# A minibinder against 5-formyltetrahydrofolate cyclo-ligase

The target is 5-formyltetrahydrofolate cyclo-ligase, an enzyme of folate metabolism, and the binder is a 72-residue helical miniprotein.

Target sequence: MEKSELRKQYKQKRKQLTEDEIRLRSLDLLRQLKETDVFENQVFHIFLPIEKRKEVFTWFFIEFLRMKGKTIVVSKCDFKTTTLEHFRLDKDTILKENHYGVPEPIEAKRVMPKELDVVFVPLLISDSNKYRVGYGKGFYDRFLAECREDVRTIGLNFFEPIDHITDVNSYDVSLSEVVFNSN

Starting binder: MSKSDESDFFYLEPRVRKVLKELGFTEKQVNKFIRFVFYGEPLGKFEDEDSIGDKMFDVTFEVVDKSRKERQ

Modelled complex:
């Protein structure tokens, strides 16, 4: 199945989720990761959830990381260049929604991709080879290409991987790991 | 996910609250954490309770996991 069809299908599946289901599923993703060594790392990049897109409620991850004394990094989109800029999320960092309703840091300390140990990656669906379908602009593929070779990239999703994405291209970056809710 | 999963979320809140109270967390600590986890309210700024929050997450994970197994 091609990316465009998968995108339509899994956007629709995601729309069926309630806020309570999203929080419960998101909490389970964090529980699974706690059973791993991922939180032995120091510098974590994470996306802020877009409620309209029914994204993983990453605030659980953010507060958990804060309680562990980890460095938390978030991004601001540059739509002109289709790139991300990365900033520390400290307890006094101010977030403001952009035109699209996406929270973004203002007046925060810049972080370079090479500083990141772990990147939590948003996706709609993944496959058995850890390729993903996102929202289609290539922001994360460019971002991940700039990270260190040893960065841990962890996809967070509500749905089990499919077998195969048929139109993966040479610019697509596979993930190190994908964590998902089991049926 | 079914409607039963949504009902399970409301069922889990009192169980988590009970266990946290039994472990000696204060009403303020429990209320703040419950509102964050089960109602999506911001946790807010507090620094002196970081180790307390970690234990509250552990309890929550254990209760959620146990409840999932009991339904299978």

The site lies mostly on the target's helices. L24, L27, L30, W59, F60, F64 and M67 form a hydrophobic patch, bordered by charged target residues that include D20, R23, D28, R31, K34, E63 and K68. All structures and binding changes here are model predictions, not experimental observations.

Substitutions always refer to the binder. Each variant is built on and compared with the working design, the best up to that point, beginning with the starting binder.

## Helices 2 and 3 at the hydrophobic patch

F57E replaces a helix 3 ring that rests on target L30, F64 and M67. The prediction is that it makes the binder bind far worse. The model cannot place the variant reliably, probably because burying a carboxylate among nonpolar side chains is costly. F57 stays.

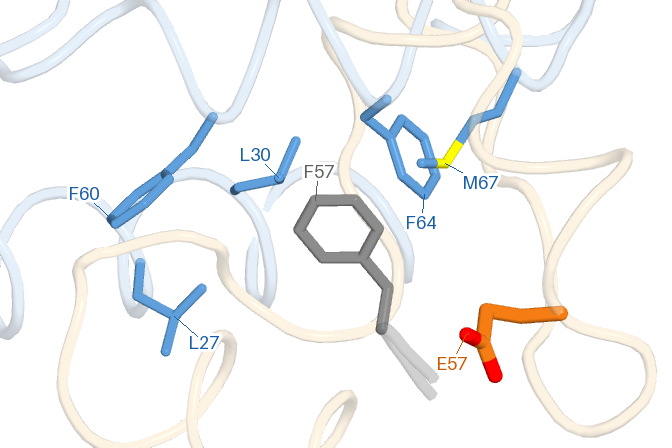
F57E overlaid on the earlier pose near target L30, F64 and M67, with the old side chain gray, the new one orange and target residues blue. Only one of the repeated predictions is pictured each time, with dashes for its possible hydrogen bonds; the text counts only contacts that most of the models share.

M1E/V37Y/F61D changes a terminal residue with no lasting contact, a helix 2 valine against target F60, and a helix 3 ring spanning target L27, L30, R31 and K34. Should the binder carry these, its affinity is expected to fall steeply. No dependable pose emerges, and the set is dropped. Aspartate beside the leucines and a bulky tyrosine in place of valine are both plausible causes.

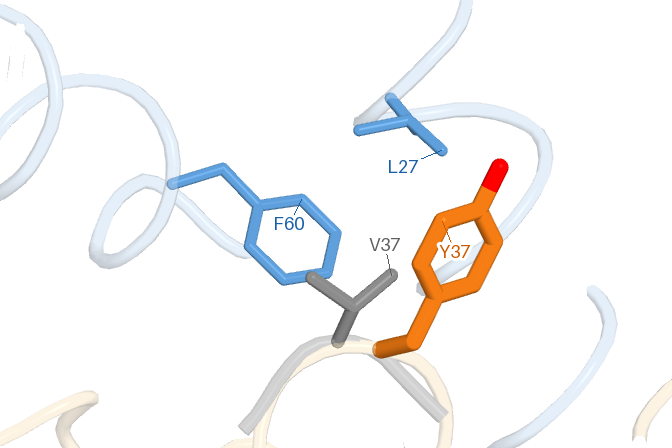
V37Y overlaid on the earlier pose, with target L27 and F60.

K45M/D50S/F61Q alters that same ring, along with a loop lysine that grazes target K91 and a helix 3 aspartate that grazes target M67. The model expects greatly diminished binding, so the set is discarded. Q61 reaches only target L27, M45 has no stable contact, and S50 still brushes M67. Binder F57 gains target F60, but binder R68 loses its salt bridge to target D28. Reduced hydrophobic cover at position 61 may contribute, though no substitution is isolated.

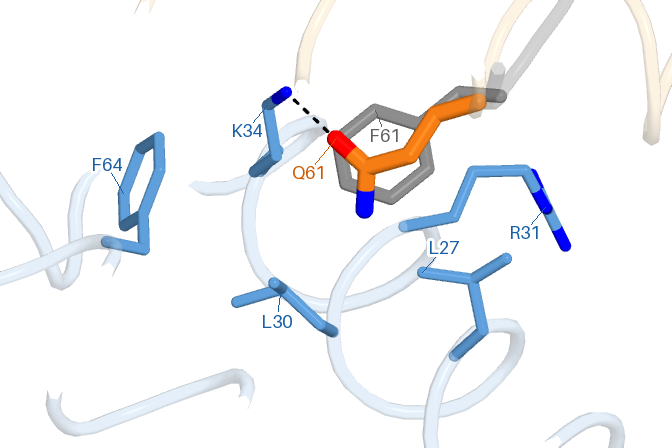
F61Q with target L27, L30, R31, K34 and F64.

F36V shrinks a helix 2 side chain lying against target W59, F60 and E63. Predicted binding drops sharply, and the complex has no trustworthy arrangement. Valine is hydrophobic but probably too short to cover the target's aromatic pair, so F36 is retained.

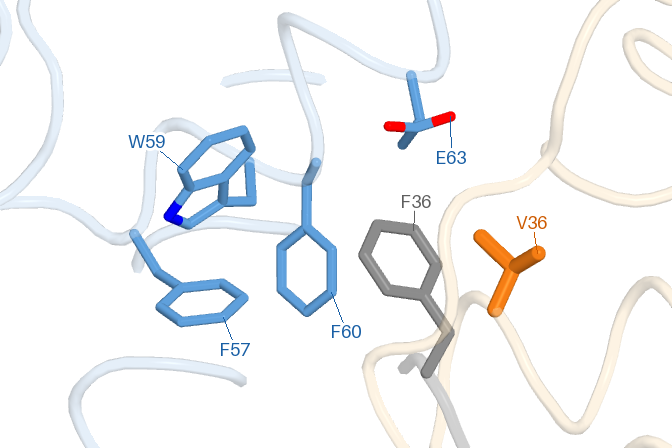
F36V with target F57, W59, F60 and E63.

S2N/E6S/F57I combines changes to S2, which skims target E21, and E6, which has no regular partner, with another replacement of the ring on target L30, F64 and M67. The model suggests that this leaves affinity far lower than before. Docking is uncertain and the variant is set aside. Branched isoleucine may not fill the ring's space, although the other substitutions could share the blame.

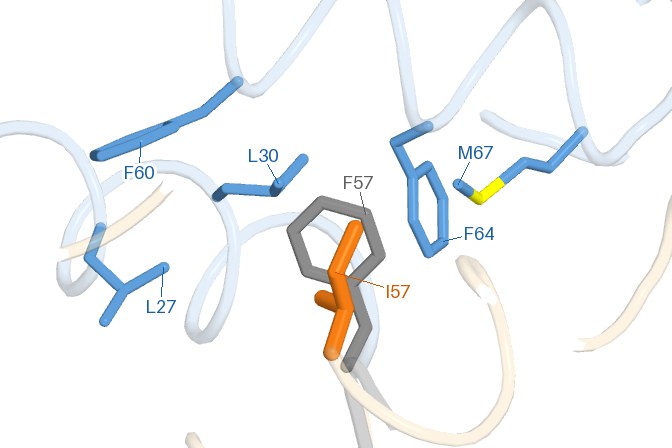
F57I overlaid on the earlier pose, with target L27, L30, F60, F64 and M67.

V37K/E47W/D54M replaces the valine on target F60, a loop glutamate without stable contacts, and a helix 3 aspartate salt-bridged to target K68. In the computational screen it is predicted to weaken binding severely. The model settles on no pose, and none of these is kept. A charge beside the patch and the loss of an ion pair could each be responsible.

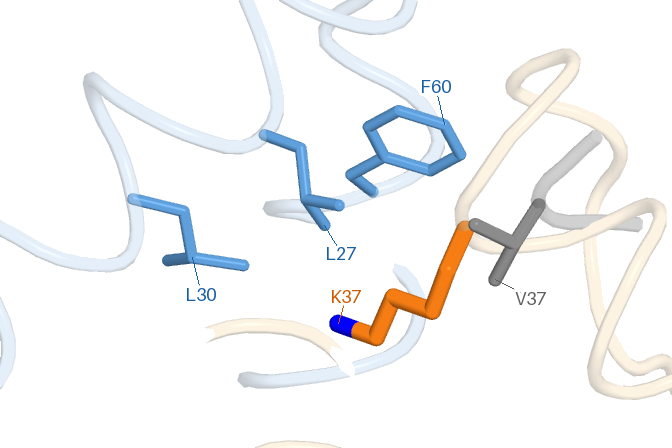
V37K overlaid on the earlier pose, with target L27, L30 and F60.

## Helix 1 and the margins of the site

F9S removes a helix 1 ring that lies across target D20, R23 and L24. It is predicted to make the binder bind better, and it enters the working design. Serine only brushes target D20 and L24, while binder R68 no longer sits close to the like charge of target R31. A small polar group may suit this charged margin better than a ring, and eased repulsion may help.

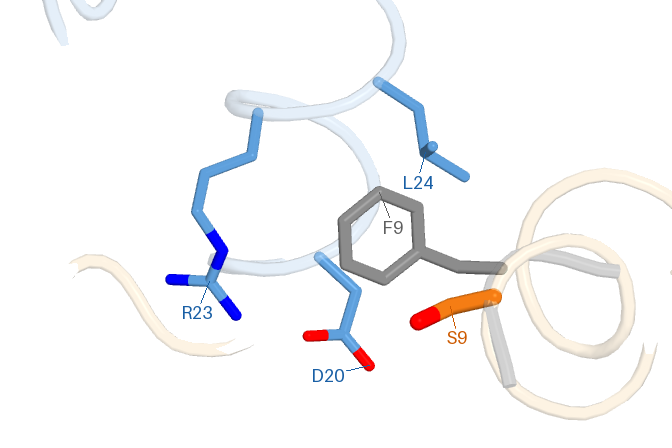
F9S with target D20, R23 and L24.

G40N adds a side chain to a loop glycine lying just within reach of target R23 and target F57. With it, affinity is expected to fall a long way, and no reliable pose is found. The loop may need glycine's unusual backbone angles or simply lack room, so G40 stays.

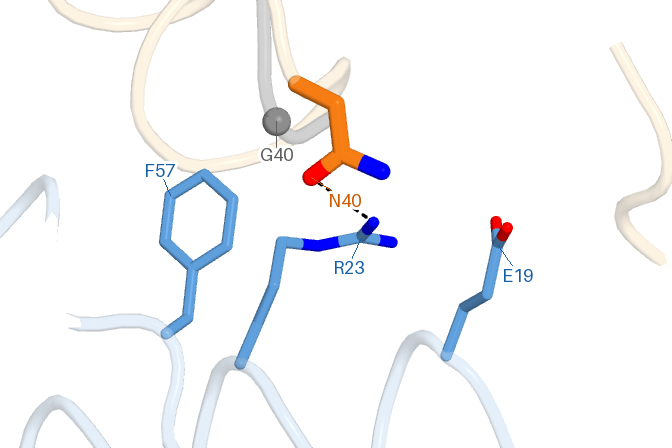
G40N with target E19, R23 and F57.

M1F/D5S/E6N changes N-terminal residues that have no persistent contact with the target. The model expects essentially unaltered binding. Binder F1 now lies against target L24 and D28, but binder R68 again approaches target R31. These effects may cancel, or a contact from a flexible terminus may be worth little. The set is not adopted.

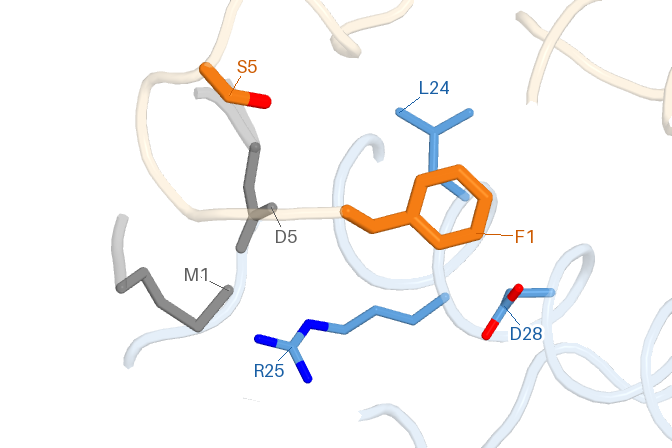
M1F and D5S near target L24, R25 and D28, with the old binder overlaid on the new pose.

E6K/V37I/D65H changes the valine on target F60, plus acidic residues in helices 1 and 3 that lack stable partners. Predicted binding rises, and this becomes the working design. I37 touches target L27 as well as F60, while binder F57 gives up L27. H65 settles against target R31, and K6 remains unengaged. Isoleucine's extra carbon and the histidine contact are both reasonable explanations, but their shares cannot be separated.

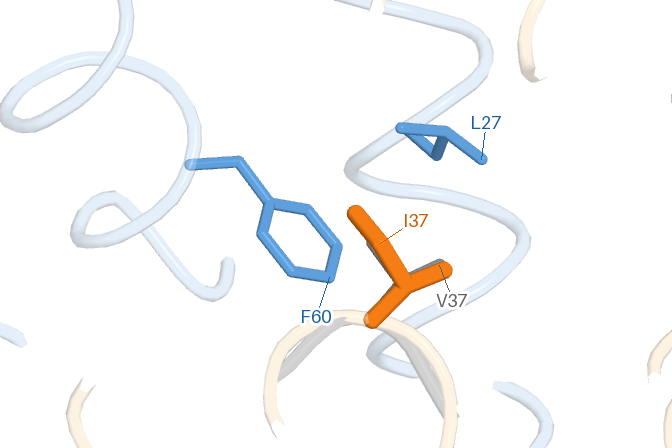
V37I with target L27 and F60.

## Helix 2, the loop and the surface around target M67

F36E puts an acid in place of the ring on target W59, F60 and E63. The model suggests affinity far below that of the working design and offers no credible pose. Glutamate would give up aromatic packing and bring a like charge toward target E63. Together with F36V, this points to a need for both bulk and nonpolar character, and F36 remains.

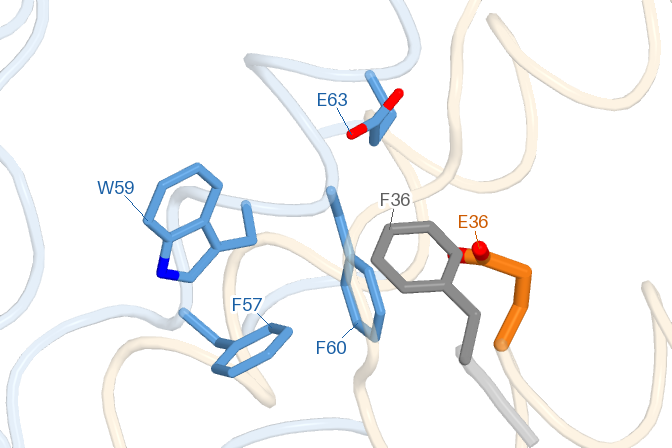
F36E overlaid on the earlier pose, with target F57, W59, F60 and E63.

F46Y adds a hydroxyl to a loop phenylalanine that rests on target M67 in the working design. It is predicted to weaken binding greatly and is not kept. Y46 holds no lasting contact with the target. The hydroxyl may lack room or a hydrogen-bond partner, displacing the ring from the methionine.

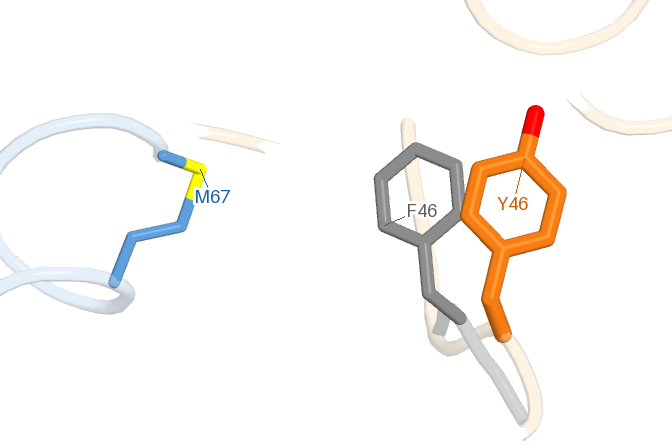
F46Y with target M67.

L43F enlarges a loop residue that sits against target E63. The prediction is that it makes the binder bind worse. F43 keeps that contact and adds target M67, so the contacts alone do not explain the loss. The ring may strain the loop, and L43 is retained.

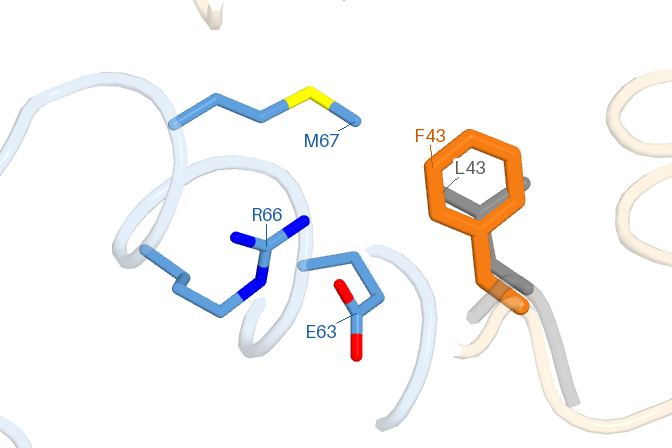
L43F with target E63, R66 and M67.

I37L/K45P/F57D changes the isoleucine on target L27 and F60, a loop lysine near the like charge of target K91, and the ring now touching target L30, E63, F64 and M67. Should the binder carry these, its computed affinity falls drastically. It cannot be placed with confidence, and the set is dropped. Aspartate at 57 echoes F57E and could suffice, leaving the effects of leucine and proline unknown.

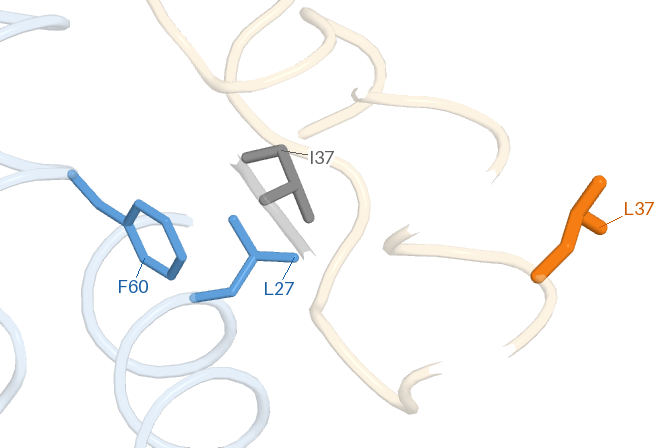
I37L overlaid on the earlier pose, with target L27 and F60.

## Helix 3 and the charged rim

D50M replaces an aspartate early in helix 3 that now lies against target M67. The model expects much diminished binding, so D50 stays. The pose shifts, M50 finds no steady partner, and binder S9 loses a hydrogen bond it had been making to target D20. Aspartate often stabilizes the start of a helix, so its role here may be partly structural.

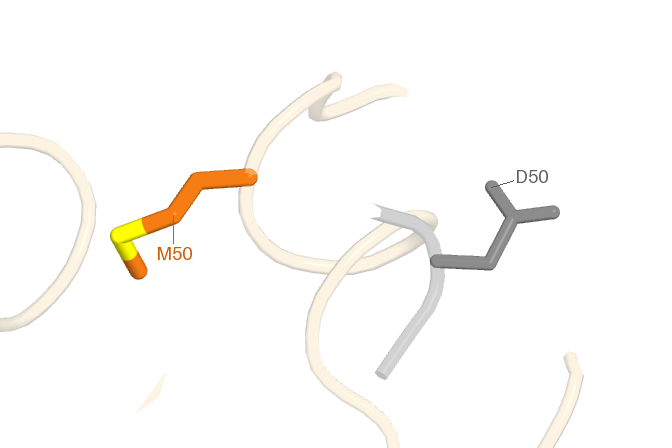
D50M with the old binder overlaid on the new pose and no target residue near enough to draw.

Y39H/F61L/R68M changes a helix 2 tyrosine grazing target R23, the ring over target L27, L30, R31, K34 and F64, and an arginine that now only skims target L24. Predicted binding rises, and the set joins the working design. L61 contacts just target L27 and L30, H39 still grazes R23, and M68 has no regular partner. Binder F57 gains target F60, and binder D58 presses against target K34. Unlike aspartate or glutamine, leucine keeps position 61 nonpolar and may let its neighbors seat better, though no single substitution can be credited.

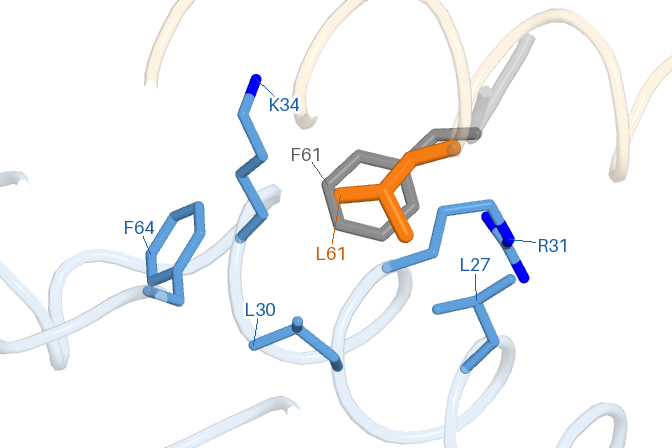
F61L with target L27, L30, R31, K34 and F64.

D5E/D50I/D58E alters the unengaged D5, the aspartate on target M67, and the aspartate salt-bridged to target K34. The model suggests that this leaves affinity much lower than before. With no dependable pose, the variant is set aside. Losing D50 may be enough, as D50M indicates, though the longer E58 could also misalign the salt bridge.

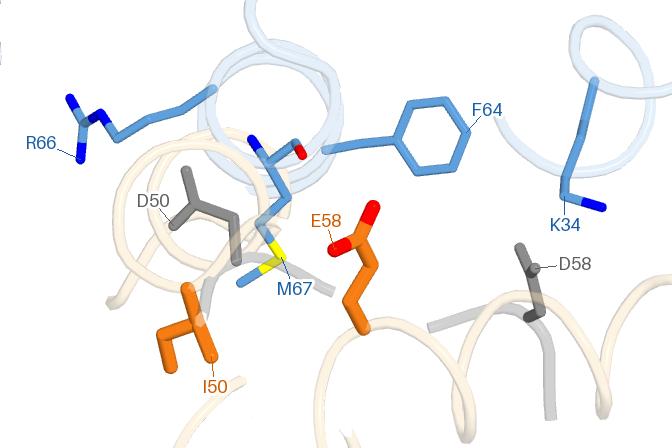
D50I and D58E overlaid on the earlier pose, with target K34, F64, R66 and M67.

D5G removes a helix 1 side chain that makes no stable target contact. It is predicted to leave binding about the same and is not carried forward. G5 is equally unengaged, while binder L61 picks up target K34 to no evident benefit. Position 5 appears to lie outside the interface.

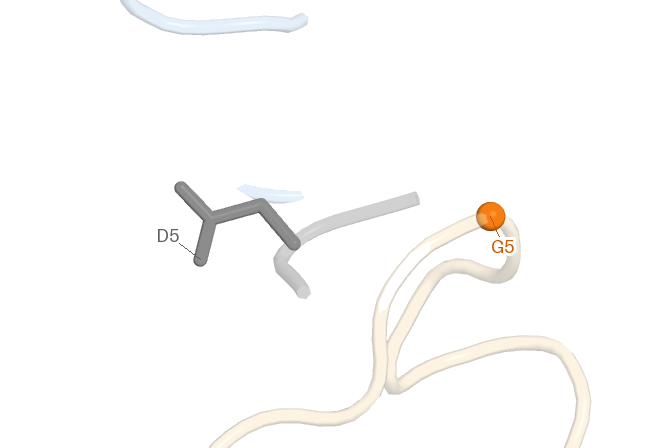
D5G with the old binder overlaid on the new pose and no target residue close enough to show.

## The resulting interface

The best design overall carries E6K/F9S/V37I/Y39H/F61L/D65H/R68M. It is predicted to bind far better than the starting binder, with a confidently modelled interface.

Final binder: MSKSDKSDSFYLEPRVRKVLKELGFTEKQVNKFIRFIFHGEPLGKFEDEDSIGDKMFDVTLEVVHKSMKERQ

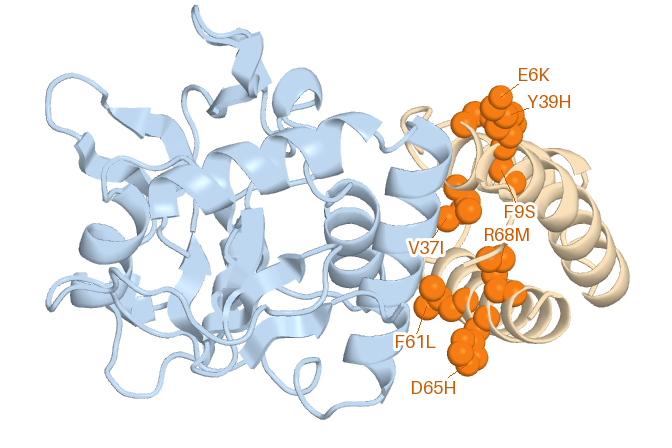
The whole final complex, with the target pale blue, the binder pale orange and side chains that differ from the start as orange spheres.

The predictions favor a nonpolar core on helices 2 and 3. Phenylalanine suits binder position 36, against target W59 and F60, and position 57, against target L30, F60, F64 and M67. Medium aliphatic side chains, I37 and L61, cover target L27 and its neighbors, although both arrive alongside other substitutions. Binder L12 meets target L24, and the loop does best with G40, L43 and F46.

Around that core, the model favors polar partners. Binder D54 and D58 pair with target K68 and K34, binder H65 hydrogen-bonds to target R31, and the backbone of binder F38 hydrogen-bonds to target R23. Aspartate is preferred at binder position 50, and serine over phenylalanine at position 9.

The predictions argue against charges on the hydrophobic patch, smaller side chains at binder positions 36 and 57, added bulk at 40, 43 and 46, and hydrophobic replacements for D50. Extra contacts alone, as with L43F, do not ensure better predicted binding.